An arginine stands on one strand of this target, a YitH acetyltransferase (GNAT) domain-containing protein from Nitrobacteraceae. Its side chain offers both a positive charge and a long carbon stem for a binder to lean on. The binder here is a nanobody, numbered straight along its chain rather than by an antibody scheme. Nothing was measured: every structure and outcome below comes from a computational model.

Target sequence: MTSLARPTSSDLAIETMIGLARLATSHPIIVAGADSLLLHRDLHRRGYLRCATASGLYVRRGQYCAALIAGDRTLQAIEASIVSASRFLGATATIVVAIQSDEKGIGHKVRSRLEQLGFRIEAGVRCPSAFLLSAYRCNFASVGKAA

Starting nanobody: QVQLVESGGGLVQAGDSLRLSCAASGRSINRFLMAWFRQAPGKEREFVAAIFARDGIAYYADSVRGRFTISKDNAKNTVNLRMNSLKSEDTAIYYCAAFEVILGGGGSLGEVNDYWGQGTQVTVSS

In silico complex, binder last:
């Protein structure tokens, strides 16, 4: 049974996002998307106390090693959240996007946006409530590119 | 195209330990995020534990962290759940699940499947 539009277990989704991003409780994490406050609460409850939302906060650019994005229901919203969160990520960082839309081809379009921002897709996992897509931004790609 | 069969459920006393097994056939468990879910009467199915095939790292729901251990045995193509310090609230039907993992972004991002076993009953009496 697969439902892209409705979460069926928040514990599996967040635990899988934590695992895909290889998070430790000491890691500084940005959360974004329509469910950013829920993610923040759930991460805090699990001991991830260095977590910040990307919206409305004065946070330092480049201070974060991971971004978790969830709750957005359209490609445009997902892309906006990715762009917003990416400003706070360092040159070496992981981003995990929960895709909770049944729009055809949305996974490939999200992949394209992530690649435009210098990320490489690492894994995709279909959970009951979302398709989780993880990507890693590589210092190698940054170092090897001639401007 | 993967079949999952759980075993090891039963009736136990609070404080006891129990070991569940999930035998997979048809495909290697290394292609999946392998997980246990449980469903108590009148409740929604809830996540218990998972093991990520790529690196073997285990994930747990808060209610079972420190008491349950998920592990895999590649040679037997099985996933196990050791449940220690069982409580009455652990009473449920336990389901094994397999969520297909696409590595490196090269596969079809929209066509992965999930697979479920039929469940095994665990009853913890006080």
């Amino acid at each position: 049974m697969t439902s892209l539009a409705r979460p069926t277990s928040s514990d599996l989704a967040i635990e899988t996002m934590i695992g895909l991003a290889r998070l430790a409780t000491s890691h500084p994490i940005i959360v974004a998307g329509a469910d950013s406050l829920l993610l923040h609460r759930d991460l805090h409850r699990r001991g991830y106390l260095r977590c910040a939302t990307a919206s409305g906060l004065y946070v330092r650019r480049g201070q974060y090693c991971a971004a978790l994005i969830a709750g957005d229901r359209t490609l445009q919203a997902i892309e906006a959240s990715i762009v917003s969160a990416s400003r706070f990520l360092g040159a070496t960082a992981t981003i995990v996007v929960a895709i909770q839309s049944d729009e055809k081809g949305i996974g490939h379009k999200v992949r394209s946006r992530l690649e435009q921002l210098g990320f490489r897709i690492e894994a995709g996992v279909r959970c009951p409530s979302a398709f989780l897509l993880s990507a890693y931004r590589c210092n190698f790609a940054s170092v090897g590119k001639a401007a | 195209q993967v079949q999952l069969v759980e075993s090891g459920g039963g009736l136990v006393q609070a404080g006891d330990s129990l070991r569940l097994s999930c035998a997979a056939s048809g495909r290697s468990i290394n292609r999946f995020l392998m997980a246990w879910f449980r469903q108590a009467p009148g409740k929604e199915r809830e996540f218990v534990a998972a093991i990520f095939a790529r690196d073997g790292i285990a994930y747990y729901a808060d209610s079972v962290r420190g008491r349950f251990t998920i592990s895999k045995d590649n040679a037997k193509n099985t996933v196990n759940l050791r449940m220690n310090s069982l409580k009455s609230e652990d009473t449920a039907i336990y389901y094994c699940a397999a969520f297909e993992v696409i590595l490196g972004g090269g596969g079809s991002l929209g066509e992965v499947n999930d697979y479920w076993g039929q469940g095994t009953q665990v009853t913890v009496s006080s």

That arginine is R126. At the start, the nanobody's CDR3 loop runs beside its strand, pairing backbone to backbone with target E122 and G124, and reaches a pocket between target F131 and the helix bearing R111. CDR1, CDR2 and the framework cover the helix bearing target L12 and T16.

Each variant is made from the current lead, initially the starting design, and compared with it. Substitutions always refer to the nanobody.

## Variant 1: Across the loops

What happens with L33Y, A50Y, G106E and L109M together? In CDR1, L33 rests on target T16 and V125, while A50 in CDR2 grazes target L12. In CDR3, G106 brushes target R111, and L109 fills the pocket of target G107, H108, R111, F131 and L133.

Prediction: The calculation disfavors this variant and finds no reliable binding arrangement. The tyrosines may crowd the helix, but no substitution can be blamed individually.

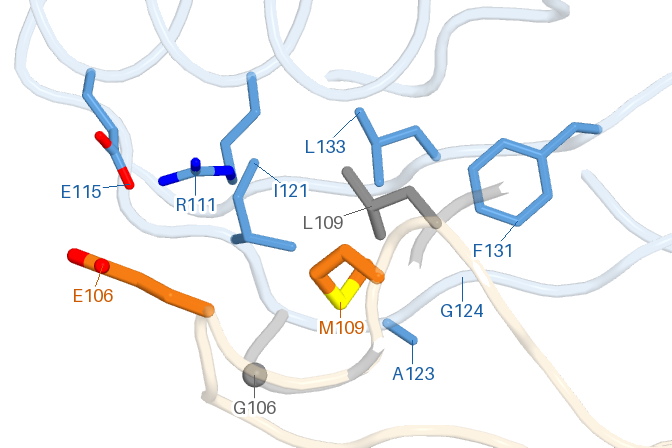
L109M and G106E near target R111, F131 and L133, with old side chains gray, new ones orange and target residues blue. Here and below, any dashes link polar atoms that lie close in one sampled model; the description keeps to bonds found in a majority of the models.

## Variant 2: Acidic side chains

How do L33D and G110E fare? L33 lies against target T16 and V125, and G110 in CDR3 has no consistent partner.

Prediction: The pair is disfavored, and the model cannot place the nanobody with confidence. Burying aspartate against a valine could be costly, though the glutamate may contribute too.

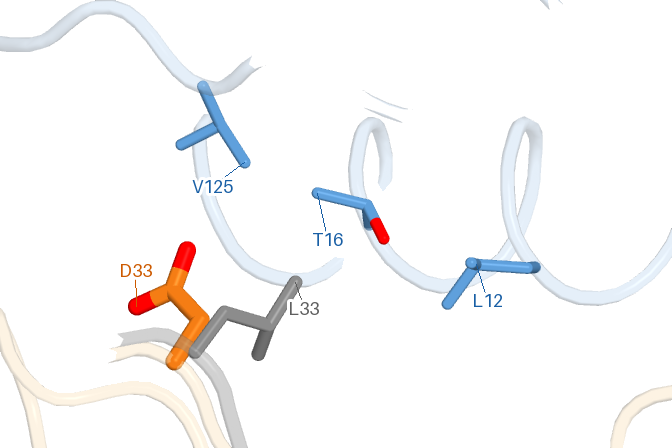
L33D, overlaid on the earlier pose, with target L12, T16 and V125.

## Variant 3: CDR1 and the paired strand

What about L33P, I102E, L103V and G105S? L33 again starts on target T16 and V125. In CDR3, I102 pairs with the backbone of target G124, L103 skims target E122 and A123, and the backbone of G105 hydrogen-bonds to target R111.

Prediction: Disfavored, with no dependable pose. Proline could distort the backbone at 33, or the other substitutions could unsettle the strand pairing.

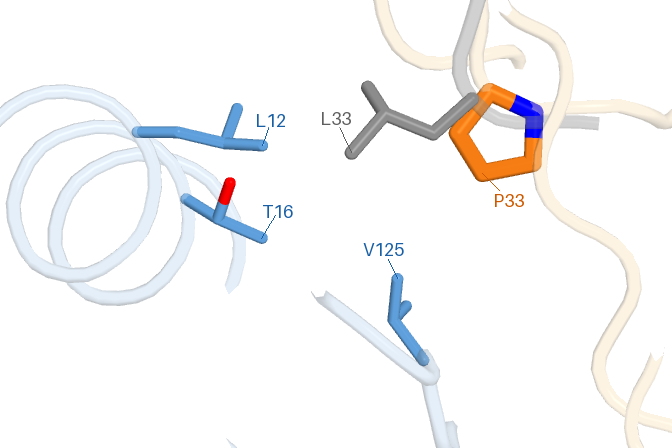
L33P, overlaid on the earlier pose, beside target L12, T16 and V125.

## Variant 4: Moving an aspartate

Do G110D and D114T make a difference? Neither original CDR3 residue keeps a steady contact with the target.

Prediction: The calculation favors the pair, which becomes the current lead. D110 now lightly touches target G105, and T114 rests against target R126. Both positions seem to extend the interface, although their shares of the gain cannot be separated.

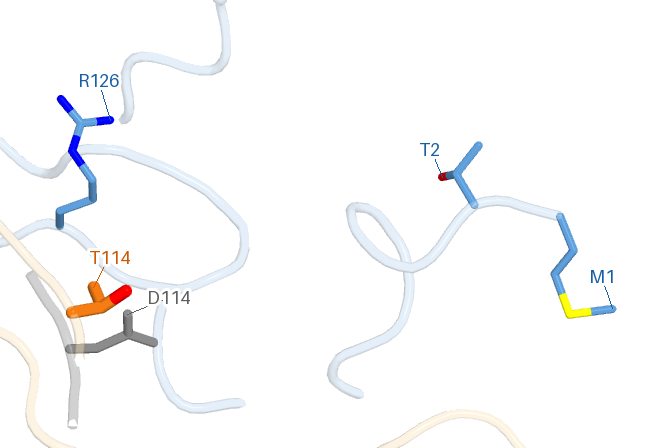
D114T with target M1, T2 and R126.

## Variant 5: A methyl removed, a branch moved

What follows from A35G and L103I? A35 in CDR1 has no regular target contact, and L103 only skims target E122 and A123.

Prediction: This combination is disfavored by the calculation. The contacts at both positions stay the same, while T114 trades packing on target R126 for a hydrogen bond to its backbone. These small differences do not explain the result.

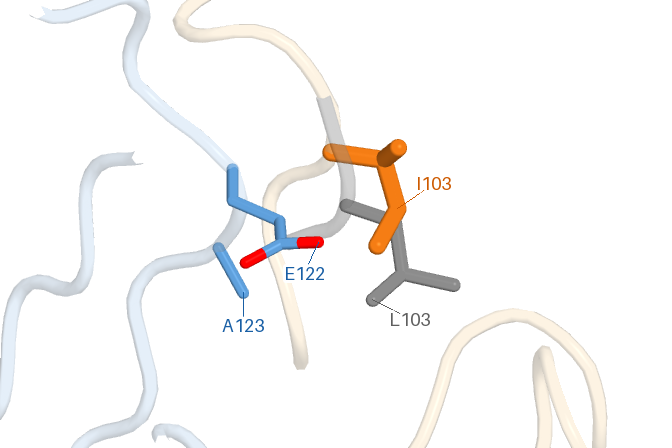
L103I beside target E122 and A123.

## Variant 6: Aromatic rings in CDR3

How does the strand respond to E100F and L103F? E100 lightly touches target G124, V125 and R126, and L103 does the same at target E122 and A123.

Prediction: The calculation disfavors them, and the nanobody shifts. F100 only grazes target A123 and G124, and F103 target I121. Nanobody L33, Y59 and L109 lose their packing on target T16, G19 and L133, respectively. The rings apparently disturb the fit without finding pockets of their own.

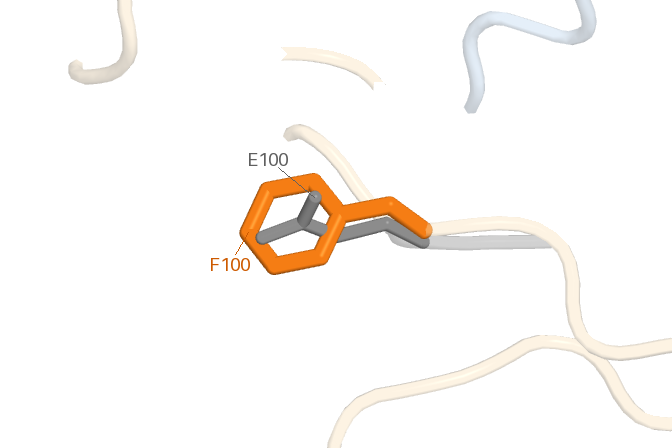
E100F, with the old binder overlaid on the new pose and no target residue near enough to draw.

## Variant 7: Polar replacements

What do Y59Q and L109D bring? Y59 in CDR2 covers target E15 and G19, while L109 sits among target G107, R111, F131 and L133.

Prediction: The variant is disfavored. Q59 keeps only target E15. D109 still touches target F131 and forms a salt bridge with R126, but leaves the rest of the pocket, and nanobody T114 stops packing on that arginine. The new charge pair probably cannot repay the lost packing.

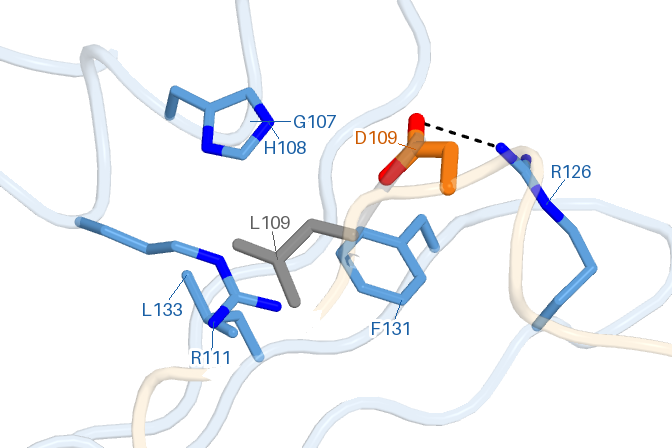
L109D among target G107, R111, R126, F131 and L133.

## Variant 8: Bulk and charge

Where do G105W and V112E lead? Nanobody G105 hydrogen-bonds through its backbone to target R111, and V112 lies on target R126 and F131.

Prediction: They are strongly disfavored by the calculation, leaving no trustworthy pose. Tryptophan may not fit a turn built from glycines, and glutamate may sit poorly against the phenylalanine. Either could be responsible.

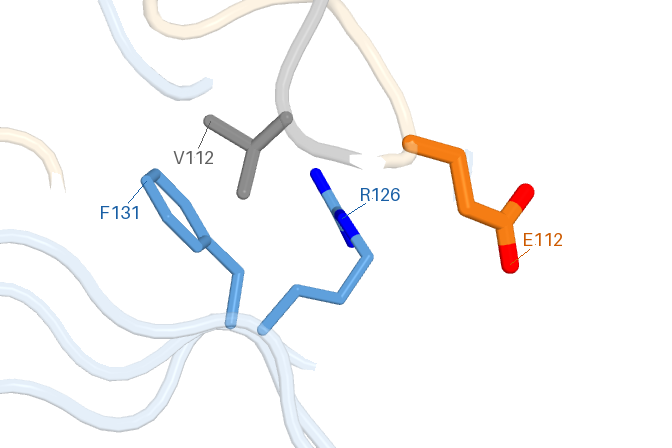
V112E next to target R126 and F131.

## Variant 9: Valine in the pocket

What does L109V do alone? The leucine contacts target G107, R111, F131 and L133.

Prediction: Valine is disfavored. It touches target G107, H108 and F131 but no longer R111 or L133. Nanobody V112 and T114 stop packing on target R126, although T114 bonds to its backbone and I102 gains packing on target G124. Valine is likely too short to fill the pocket as leucine does.

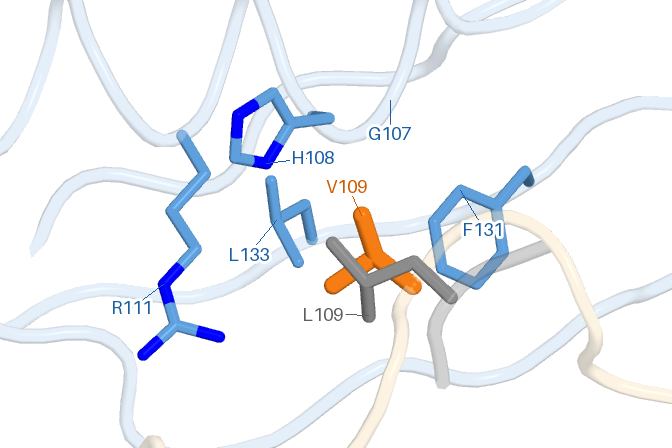
L109V with target G107, H108, R111, F131 and L133.

## Variant 10: An amide in the pocket

And L109N? Asparagine is roughly the shape of the leucine that sits against target G107, R111, F131 and L133, but it is polar.

Prediction: The calculation strongly disfavors it and settles on no convincing complex. The pocket appears to need a hydrophobic occupant. The aspartate variant may have kept its pose through the salt bridge, which asparagine cannot form.

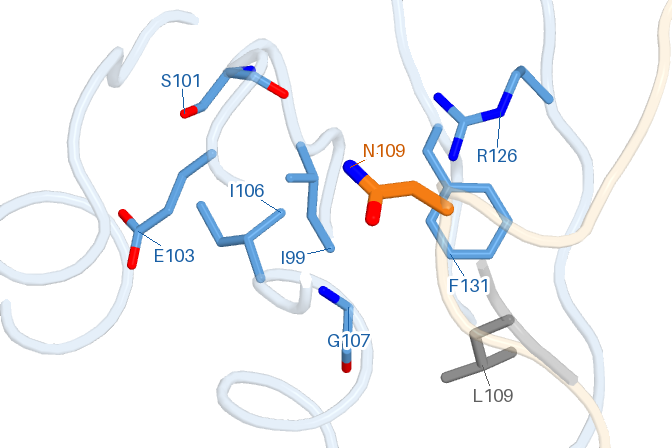
L109N, overlaid on the earlier pose, near target I106, G107, R126 and F131.

## Variant 11: An amide at the base of CDR3

What is the effect of F99N? The phenylalanine ring presses on target L12, C127 and P128.

Prediction: This substitution is strongly favored, giving a new current lead. N99 lies against target R126. Nanobody E100 now pairs backbone to backbone with that arginine, and T114 switches from packing on it to bonding with its backbone. The backbone of L109 also gains a hydrogen bond to target H108. Asparagine plausibly lets CDR3 settle closer and extend the strand pairing.

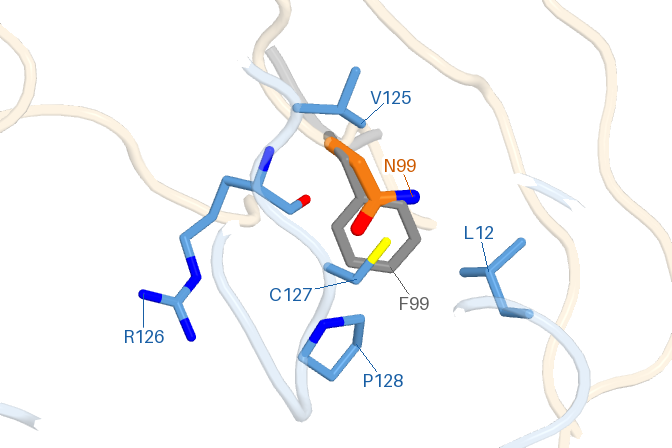
F99N with target L12, V125, R126, C127 and P128.

## Variant 12: Lysine at 113

How is N113K received? N113 in CDR3 makes only glancing contact with target R126.

Prediction: It is disfavored by the calculation. Lysine touches the arginine just as lightly, so the contacts offer no explanation. Mild repulsion between the positive charges is possible.

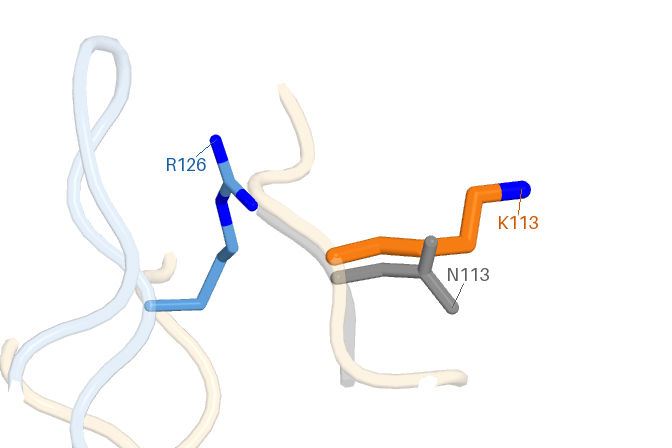
N113K beside target R126.

## Variant 13: Threonine at 99

What happens when N99T swaps one small polar residue for another? N99 rests on target R126.

Prediction: Threonine is heavily disfavored, and no reliable pose emerges. Losing the phenylalanine ring was therefore not enough in itself. Asparagine's amide or backbone preferences may suit this spot in a way that a branched threonine does not.

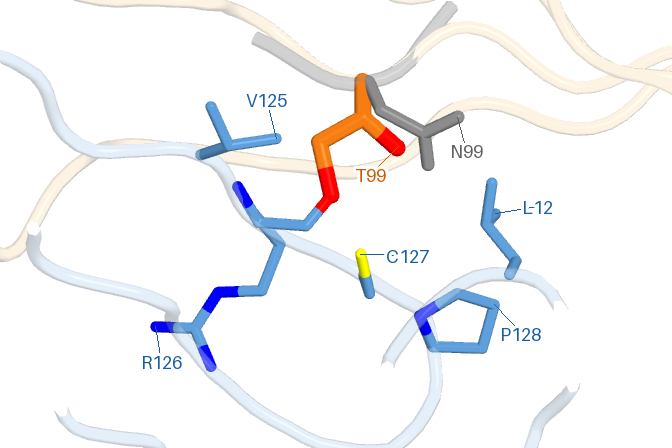
N99T near target L12, V125, R126, C127 and P128.

## Variant 14: Alanine at 110

What does D110A change? In the current lead, D110 hydrogen-bonds to the backbone of target G105.

Prediction: The calculation strongly disfavors alanine, which has no steady target contact. Nanobody L109 loses both its packing and its hydrogen bond with target H108, and N99 comes off target R126. The aspartate seems to anchor this stretch of CDR3 near the start of the target helix.

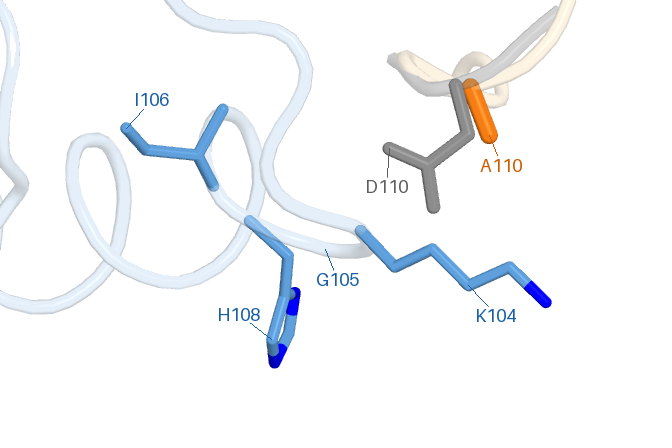
D110A with target K104, G105, I106 and H108.

## Variant 15: Around the CDR3 turn

How do G107K, S108G, V112A and N113K behave together? Nanobody G107 brushes target H108 and R111, and S108 brushes H108. V112 lies on target R126 and F131, with N113 grazing that arginine.

Prediction: The set is favored by the calculation and becomes the current lead. K107 has no steady partner, while G108, A112 and K113 keep their predecessors' contacts. D110 gains a hydrogen bond to the backbone of target G107. Meanwhile, L109 gives up that glycine and its bond to target H108, and N99 leaves target R126.

The loop may have reseated around D110, but no single substitution earns the credit. N113K was disfavored alone, so it either depends on its neighbors or is offset by them.

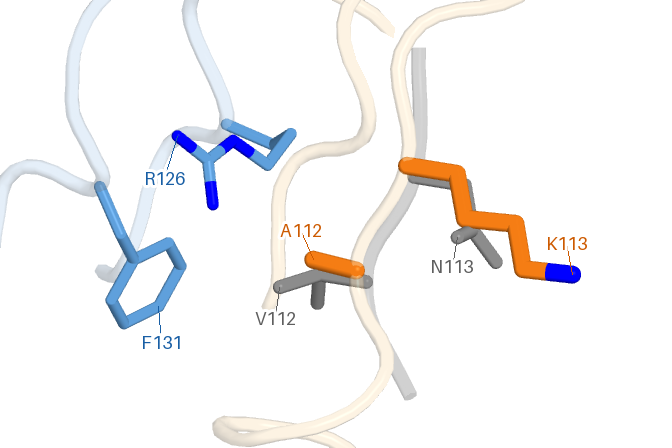
V112A and N113K beside target R126 and F131.

## Variant 16: The helix face and the pocket

What comes of Y59F, L109H, D110K and A112G? Y59 covers target E15 and G19, and L109 contacts target H108, R111 and F131. D110 touches target G105 and bonds to the backbone of target I106 and G107. A112 rests on target R126 and F131.

Prediction: The calculation disfavors this group. F59 adds target T16, though nanobody F52 loses it, and G112 bonds through its backbone to target R126. H109 only grazes target H108, K110 only grazes target F131, and nanobody G105 lets go of target R111. New contacts from nanobody I102 and E111 apparently cannot replace the leucine's packing and the aspartate's bonds.

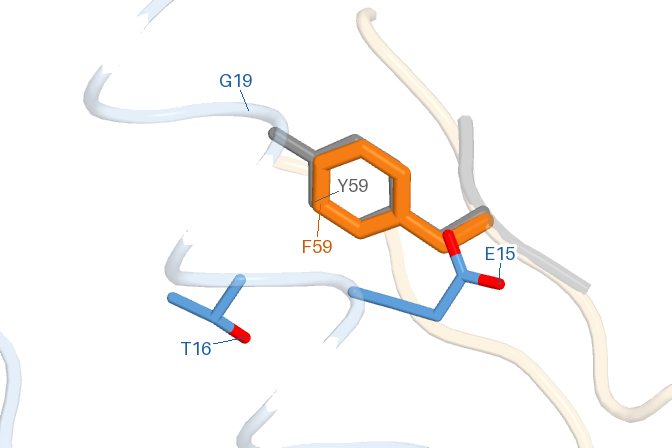
Y59F with target E15, T16 and G19.

## Variant 17: Arginine at 114

What does T114R do? The threonine hydrogen-bonds to the backbone of target R126.

Prediction: Arginine is strongly disfavored, and the model finds no credible placement. A long, positive side chain probably cannot reproduce threonine's close bond, and it may repel the target's arginine.

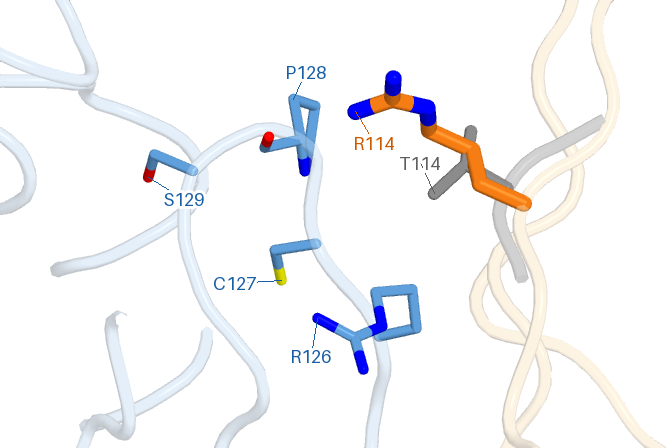
T114R near target R126, C127, P128 and S129.

## What this target asks of a binder

The best design is variant 15, which carries F99N, G107K, S108G, G110D, V112A, N113K and D114T. The calculation strongly favors it over the start and models its interface with confidence.

Final nanobody: QVQLVESGGGLVQAGDSLRLSCAASGRSINRFLMAWFRQAPGKEREFVAAIFARDGIAYYADSVRGRFTISKDNAKNTVNLRMNSLKSEDTAIYYCAANEVILGGGKGLDEAKTYWGQGTQVTVSS

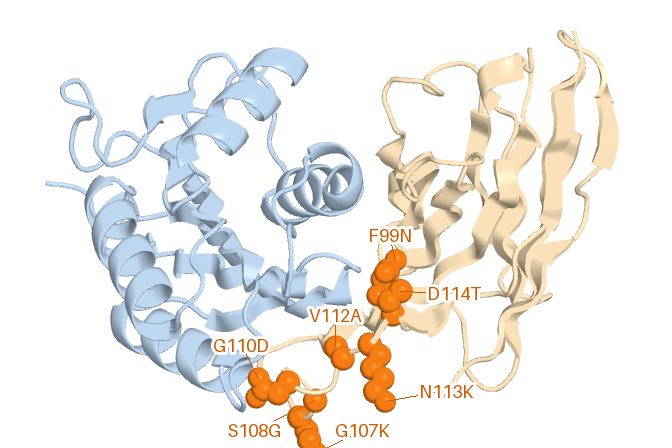
The final complex, with the target pale blue, the nanobody pale orange and side chains that differ from the start as orange spheres.

The predictions favor a CDR3 that pairs along the target strand, with nanobody E100, I102 and G104 bonding backbone to backbone with target R126, G124 and E122. They prefer asparagine at nanobody position 99 to phenylalanine or threonine, and threonine at 114 to arginine.

Nearby, they favor leucine at 109 against target H108, R111 and F131, and aspartate at 110 to bond with the backbone of target I106 and G107. A small nonpolar residue at 112 suits the surface of target R126 and F131.

On the other side, nanobody L33, F37, F47, F52 and Y59 cover the helix from target D11 to L20, while nanobody D62 and R65 form salt bridges with target R45 and E15. This face is less well tested: L33 and Y59 were replaced only in combinations, all disfavored.

The predictions argue against shorter or polar residues at 109, removing the aspartate at 110, and a long positive side chain at 114. Bulky rings along the paired strand and its glycine turn also look risky, though they were only tried alongside other substitutions.